Client: The target is a zinc/iron-chelating domain-containing protein from Thermodesulfobacteriaceae, possibly just one domain of it.

Target sequence: MLKNLKLIKKLDPDPTALMKEKIKVAEELFEHWNDYFYKDSKFLKLLKRYENAVLLSNQMMSNLETFNECYICSVIDKKGCCKAGIEAEVTVNILLLNLFLKKDVPKEREIPLKCFFVGPIGCKIFARPFICRDYFCRRLLNKLTQEKYALVTQVLNEELTLLYEITRYIRKQLEFLLGEFLLELDIVGYCWE

Starting minibinder, 63 residues: MDSDFAEFRDRILRHIEVIARNFGEVDEDDIRHIVNRFSSFIKNDEEFDYLFSLALRLAEYLN

In silico complex, binder last:
Amino acid sequence: MLKNLKLIKKLDPDPTALMKEKIKVAEELFEHWNDYFYKDSKFLKLLKRYENAVLLSNQMMSNLETFNECYICSVIDKKGCCKAGIEAEVTVNILLLNLFLKKDVPKEREIPLKCFFVGPIGCKIFARPFICRDYFCRRLLNKLTQEKYALVTQVLNEELTLLYEITRYIRKQLEFLLGEFLLELDIVGYCWE
Amino acid sequence: MDSDFAEFRDRILRHIEVIARNFGEVDEDDIRHIVNRFSSFIKNDEEFDYLFSLALRLAEYLN
């Protein structure tokens, strides 16, 4: 079944076009429903908790020079995990989350052959997919002491738990608001997480 | 198994698939890390053992 879908390459949009479509859908949903979400006190509390958790995780990663190691890997050694294609993990809900947080969402791929959202000094979106925050490659694990890794893991646990909760909350609200219309937009395949 | 747990399970399995497909082999320590990351959603040892064994099987298939 799935292998037959892979044989129809010419009918699939390229990754850049697909991401631009996702961004357009996210912006349209935000424009139509932002007022509904911003009047929801439960959502606003969750949104603020998530934002604070991301800021704390970013501070911890900066203090432990985690970002510096990824910079060296990506820019100097010309490797890195932010390869073209990984942006598929950025769902419409994650794009919406960035819009709700009033953060920039780039509309163009800046660096050819790299993730849609990576720039010269790192990732350009604030709310990132679960995988992009949780994955620690061997290079990074070798750099961190067990004590430093435990500190980073502790703050990331809170952030990632909240990411799961808020993206699920957004999904459930959209299902309530739009019902089966979500299926007609073919949004279910790449917007729900 | 309830629908919330099934959805949670599917997110864990997706996470493993993404790692295996994009970053390299998934070993037992990676799986333990991933399952433990969601520990606030795992209610008991039976759920943990189920998720852990399922994740191991998926990782062996993908590796």

What is the site like?

Consultant: It is mostly helical. The target offers nonpolar and aromatic side chains, including Ile86, Phe130, Ile131, Leu160 and Tyr164, among charged ones such as Glu89, Asp134 and Arg168. Two binder helices lie against it. All structures and binding outcomes here are computed, not measured.

Client: Call the best binder so far the baseline. If it acquires p.Glu7Ile and p.Arg11Glu, which way does binding move?

Consultant: Downward, the prediction says. In the binder's first helix, Glu7 pairs with the target's Arg168 and Arg171, while Arg11 touches its Tyr164 and Glu193. The mutant cannot be placed reliably, so its contacts are unknown. Lost charge pairing is plausible, but neither mutation can be singled out.

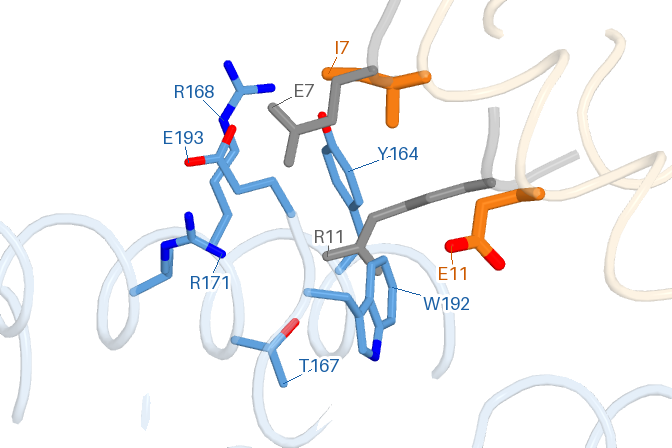
Binder p.Glu7Ile and p.Arg11Glu near target Tyr164, Arg168 and Arg171, with old side chains gray, new ones orange and target residues blue. The close-ups each come from a single predicted structure, whose polar contacts are dashed; only those that persist from model to model count as bonds in the text.

Client: If we make p.Arg11Tyr, do we lose affinity?

Consultant: No, the predicted gain is large, and this mutant becomes the baseline. Tyrosine gives up the target's Glu193 but stays against its Tyr164, where a broad ring may fit better. Binder Glu7 also gains a salt bridge to target Lys172, and the backbone of binder Phe8 a hydrogen bond to Tyr164.

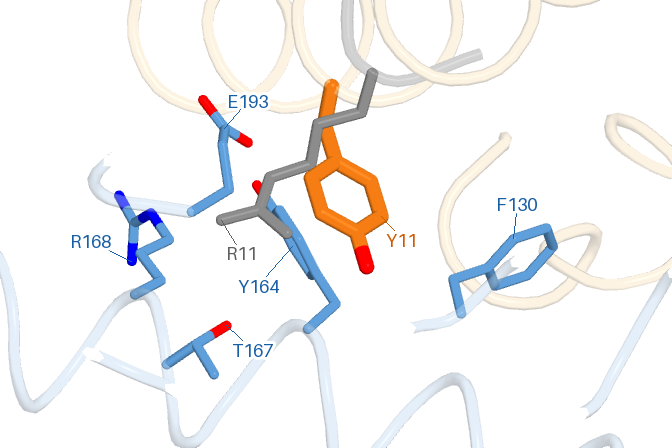
Binder p.Arg11Tyr near target Phe130, Tyr164 and Glu193.

Client: Is binding diminished in the p.Arg37Leu mutant?

Consultant: Yes, modelled binding is diminished. From the binder's second helix, Arg37 lies along the target's Phe130, Leu156 and Leu160, forms a salt bridge with Asp134 and hydrogen-bonds to Asn157. Leucine still meets both target leucines but leaves Asp134 beside an uncharged group, a likely cost.

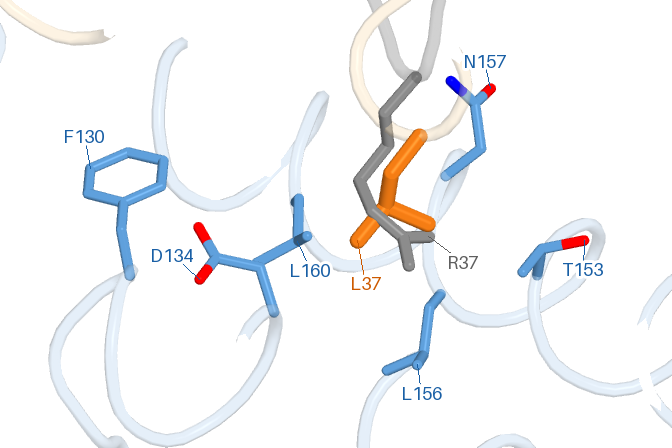
Binder p.Arg37Leu near target Asp134, Leu156 and Leu160.

Client: Claim: the p.Arg37Glu mutant and the baseline bind about equally. True or false?

Consultant: False; the mutant is predicted to bind worse. Glutamate still touches the target's Asn157 and Leu160, but puts a negative charge near its Asp134, probably turning attraction into repulsion.

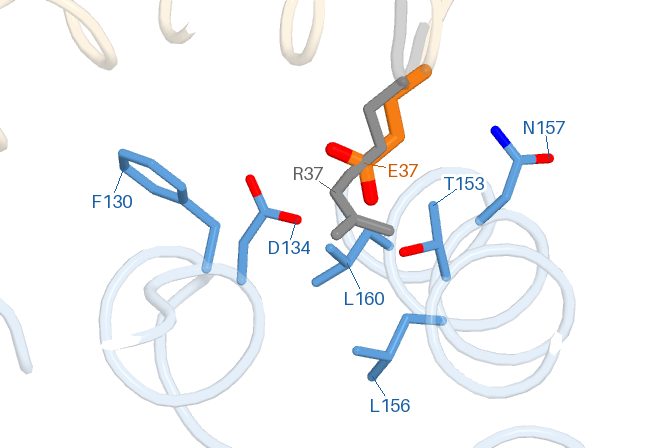
Binder p.Arg37Glu near target Asp134, Asn157 and Leu160.

Client: Rate p.Asn22Gln for binding.

Consultant: Neutral, by prediction, so Asn22 stays. Late in the binder's first helix, either amide touches the target's Ile86 and hydrogen-bonds to its Glu89. The longer glutamine adds contact with target Ile131 and a backbone hydrogen bond with Lys83, to no evident benefit.

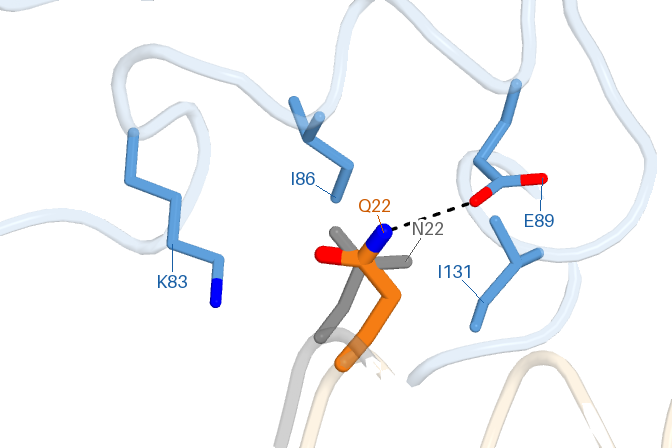
Binder p.Asn22Gln near target Lys83, Ile86, Glu89 and Ile131.

Client: Suppose the baseline acquires p.Arg21Leu and p.Phe38Trp. Where does binding go?

Consultant: Sharply downward in the model. Binder position 21 loses its salt bridge to the target's Glu89, and leucine finds no lasting partner. At binder position 38, the bulkier ring keeps target Leu160 and Thr161 but trades Phe130 for Tyr164. Either change could be responsible.

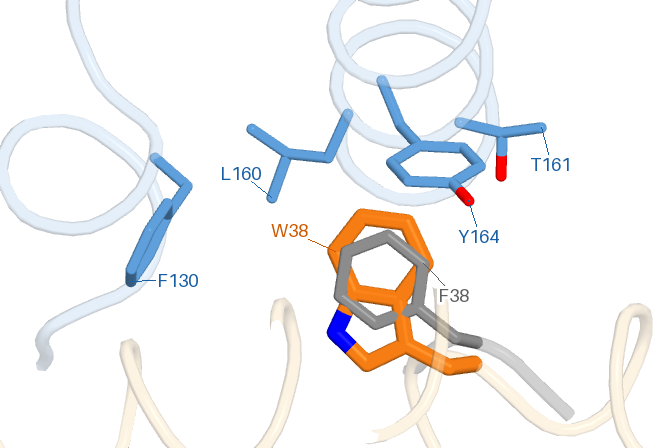
Binder p.Phe38Trp near target Phe130, Leu160, Thr161 and Tyr164.

Client: Do p.Phe8Trp and p.Arg37Thr together cost affinity?

Consultant: Yes, predicted affinity falls steeply. Binder Trp8 meets the target's Tyr164 much as phenylalanine does. Binder Thr37 offers target Asp134 only a hydrogen bond in place of the salt bridge, and loses Leu156. That makes the short, neutral threonine a suspect, though its effect is not isolated.

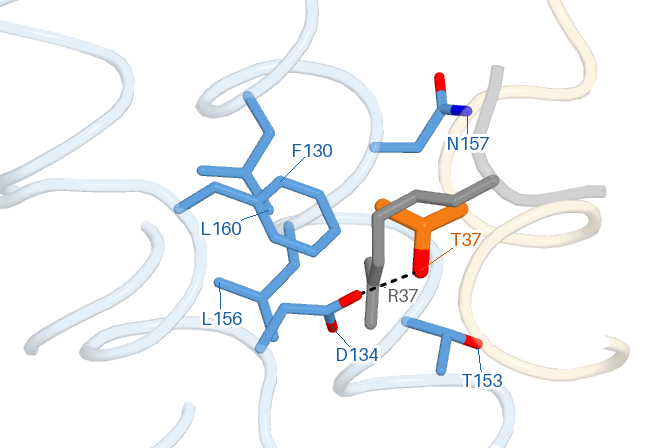
Binder p.Arg37Thr near target Phe130, Asp134 and Leu156.

Client: Does p.Tyr11His diminish binding?

Consultant: Yes, according to the prediction. Histidine keeps the target's Tyr164 and even adds its Phe130, but binder Ile34 and Arg37 both lose touch with Phe130. The smaller, more polar ring may fill this aromatic patch less well than tyrosine.

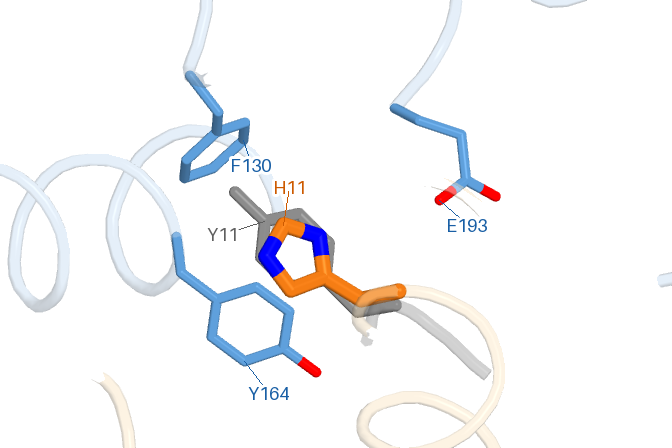
Binder p.Tyr11His near target Phe130 and Tyr164.

Client: True or false: a mutant with p.His33Tyr and p.Phe38Trp binds about as well as the baseline.

Consultant: False; its computed binding is far worse. Binder Tyr33 keeps histidine's hydrogen bond to the target's Asp134 while exchanging Arg138 for Tyr149. Binder Trp38 again leaves target Phe130, as do binder Ile34 and Arg37. Both tryptophan-38 mutants fare badly, suggesting excess bulk, but each carries another mutation.

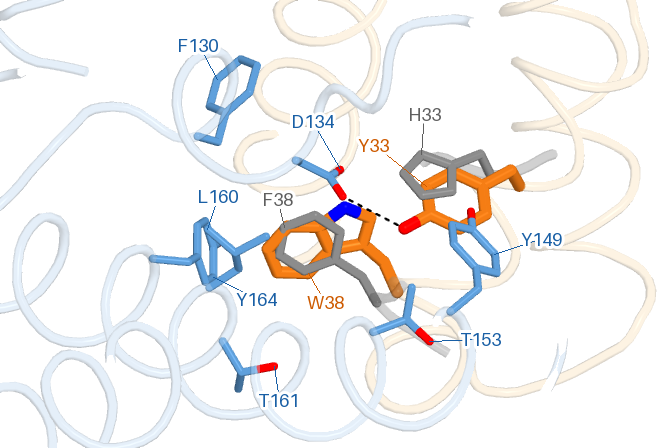
Binder p.His33Tyr and p.Phe38Trp near target Phe130, Asp134, Tyr149 and Tyr164.

Client: How would you rate p.Arg14His?

Consultant: Neutral in the model, and it is not kept. Binder Arg14, in the first helix, touches the target's Glu193, whereas histidine hydrogen-bonds to its Glu89. One acidic partner seems about as good as the other.

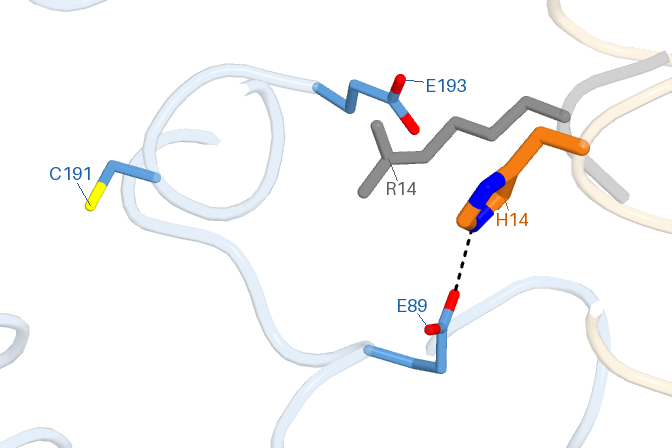
Binder p.Arg14His near target Glu89 and Glu193.

Client: If the baseline acquires p.Arg37Lys, which way does binding move?

Consultant: Far downward, by prediction. Lysine preserves the salt bridge to the target's Asp134 and the hydrogen bond to Asn157, though it loses Leu156. These contacts hardly explain so large a drop. Perhaps arginine's longer reach and flat guanidinium group fit in a way charge alone cannot match.

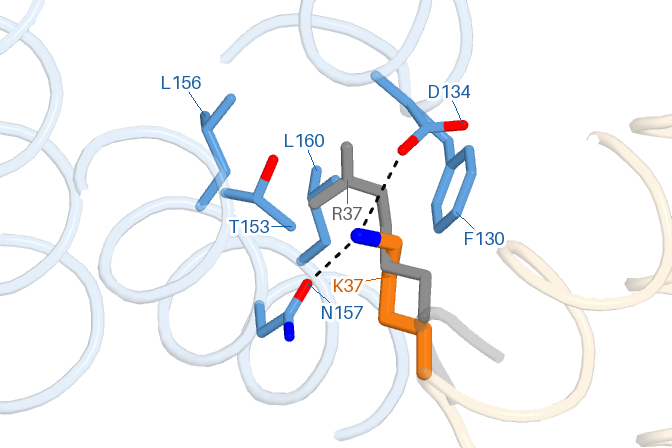
Binder p.Arg37Lys near target Asp134, Leu156 and Asn157.

Client: If we make p.His15Gln, do we lose affinity?

Consultant: No, we are predicted to gain it, and Gln15 joins Tyr11 in the baseline. Both side chains rest against the target's Phe130 from the binder's first helix. Binder Phe23 gains contact with target Ile86, while binder Asn22 loses its hydrogen bond to Glu89. The contacts give no clear reason for the gain.

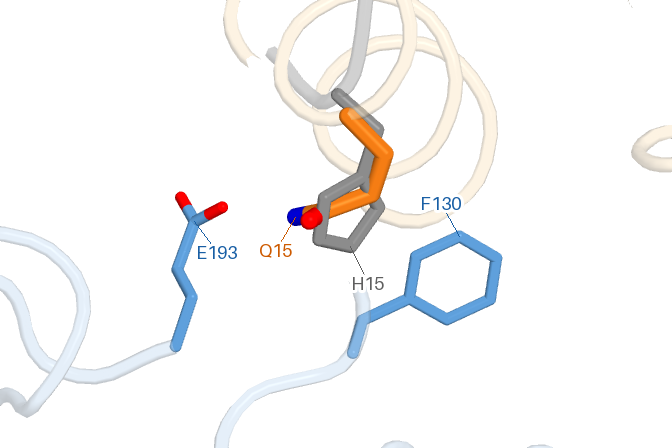
Binder p.His15Gln near target Phe130 and Glu193.

Client: On this baseline, is binding diminished by p.Arg37Lys?

Consultant: Yes, the model shows it diminished. Lysine again holds the target's Asp134 and Asn157 but misses its Leu156. The preference for arginine survives the change at binder position 15.

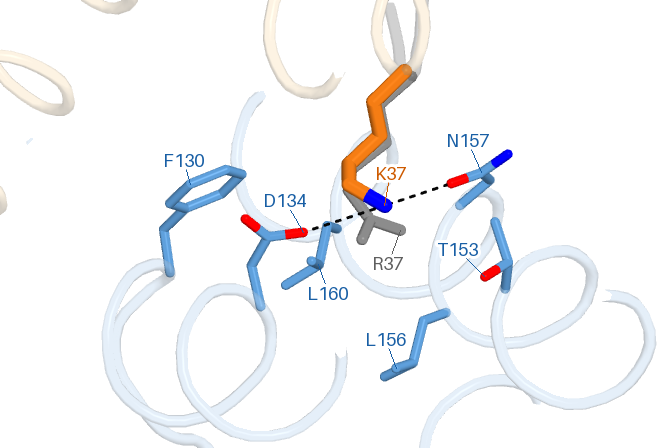
Binder p.Arg37Lys near target Phe130, Asp134, Leu156 and Asn157.

Client: Claim: with p.Phe8Leu and p.Val18Ala, binding stays about the same. True or false?

Consultant: False; predicted binding is better, and both mutations enter the baseline. Binder Leu8 keeps phenylalanine's contacts with the target's Tyr164. Binder Ala18 retains target Ile131 but lets go of Glu89, which regains its hydrogen bond with binder Asn22. Binder Tyr11 now reaches target Phe130 too. Smaller side chains may let the first helix settle better, though neither earns the credit alone.

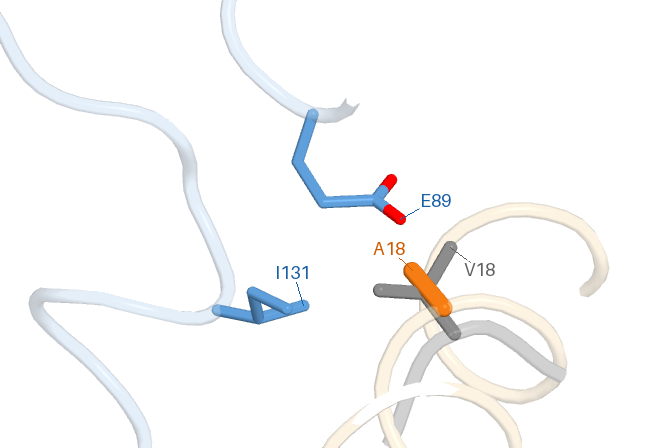
Binder p.Val18Ala near target Glu89 and Ile131.

Client: Rate p.Ile34Leu.

Consultant: Predicted to be neutral, so Ile34 remains. Either isomer gives the binder's second helix a similarly sized nonpolar contact with the target's Phe130, and the branching seems unimportant.

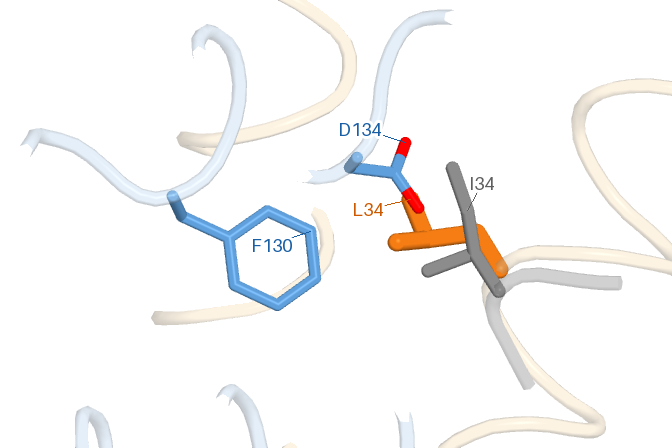
Binder p.Ile34Leu near target Phe130 and Asp134.

Client: Imagine adding p.Tyr11Gln and p.Arg37Lys. Which direction does binding take?

Consultant: Steeply downward in the prediction. Binder Gln11 still touches the target's Phe130 and Tyr164, but without a ring. Binder Lys37 keeps the salt bridge to target Asp134 while losing Phe130 and Asn157, and binder Leu8 leaves Tyr164. Lysine is unfavorable alone on earlier baselines, so glutamine's share is uncertain.

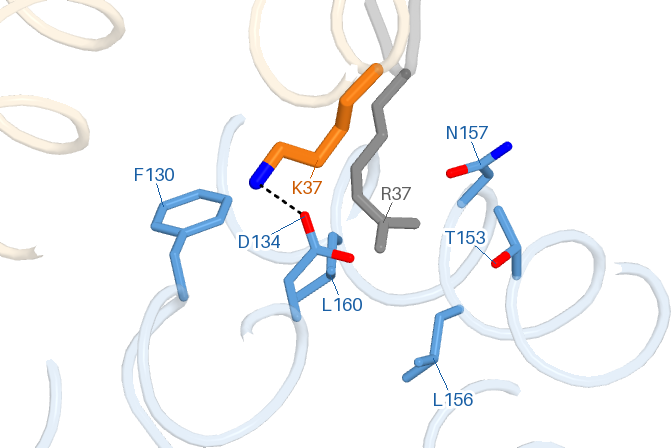
Binder p.Arg37Lys near target Phe130, Asp134 and Asn157.

Client: Do we lose affinity with p.Phe23Leu and p.Arg37Trp?

Consultant: Yes, computed affinity falls greatly. Binder Leu23 keeps the target's Ile131 and Tyr135 but no longer reaches Ile86. Binder Trp37 spreads onto target Cys137, Thr153 and Leu156, yet has only a hydrogen bond to Asp134 where arginine has a salt bridge. Either loss might outweigh the added surface.

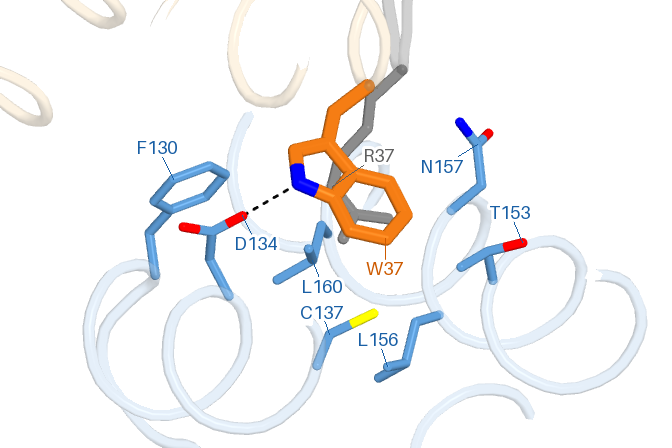
Binder p.Arg37Trp near target Asp134, Cys137, Thr153 and Leu156.

Client: Is binding diminished in the mutant with p.Arg14Lys and p.Phe23Tyr?

Consultant: No, it is predicted to be about the same, and the baseline stands. Binder Lys14 preserves arginine's salt bridge to the target's Glu193. Binder Tyr23 covers target Ile86, Ile131 and Tyr135 as phenylalanine does. Charge and ring are both conserved, which may explain the tolerance.

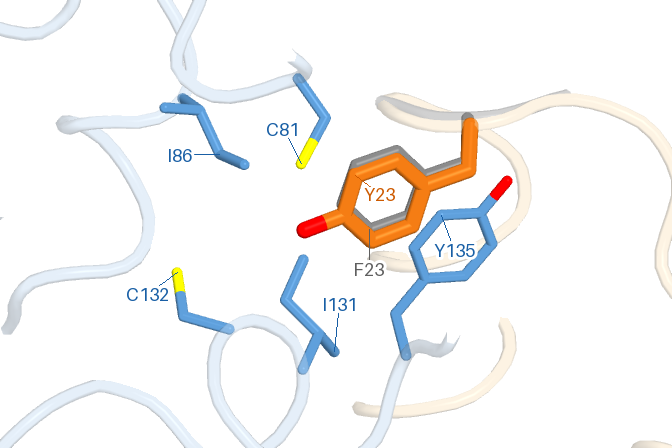
Binder p.Phe23Tyr near target Ile86, Ile131 and Tyr135.

Client: Which design is best overall?

Consultant: The one carrying p.Phe8Leu, p.Arg11Tyr, p.His15Gln and p.Val18Ala, all in the first helix. It is predicted to bind far better than the start, with a confidently modelled interface.

Final sequence: MDSDFAELRDYILRQIEAIARNFGEVDEDDIRHIVNRFSSFIKNDEEFDYLFSLALRLAEYLN

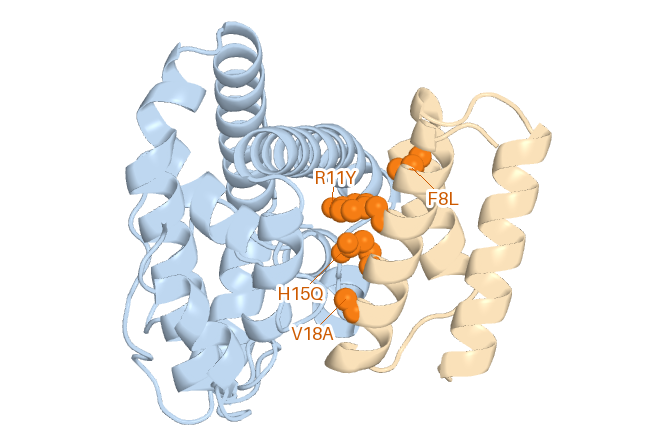
The final complex, with the target pale blue, the binder pale orange and side chains that differ from the start as orange spheres.

Client: So what does this target want from a binder?

Consultant: The predictions favor tyrosine at binder position 11, against the target's Phe130 and Tyr164, and arginine at 37, engaging its Asp134 and Asn157 beside Leu160. They also favor glutamine over histidine at 15, and the smaller Leu8 and Ala18 as a pair.

Around these, the binder's Phe23 covers the target's Ile86, Ile131 and Tyr135, while binder Phe38 and Phe41 meet target Thr161 and Tyr164. Binder Asp4 and Glu7 pair with target Arg168, and binder Arg21 with target Glu89. There is latitude for either amide at binder position 22, isoleucine or leucine at 34, histidine at 14, or Lys14 with Tyr23.

The predictions argue against replacing binder Arg37, even with lysine, and against histidine at 11. Tryptophan at 38, and stripping the charge from 7 while reversing it at 11, also look risky, though that evidence comes only from double mutants.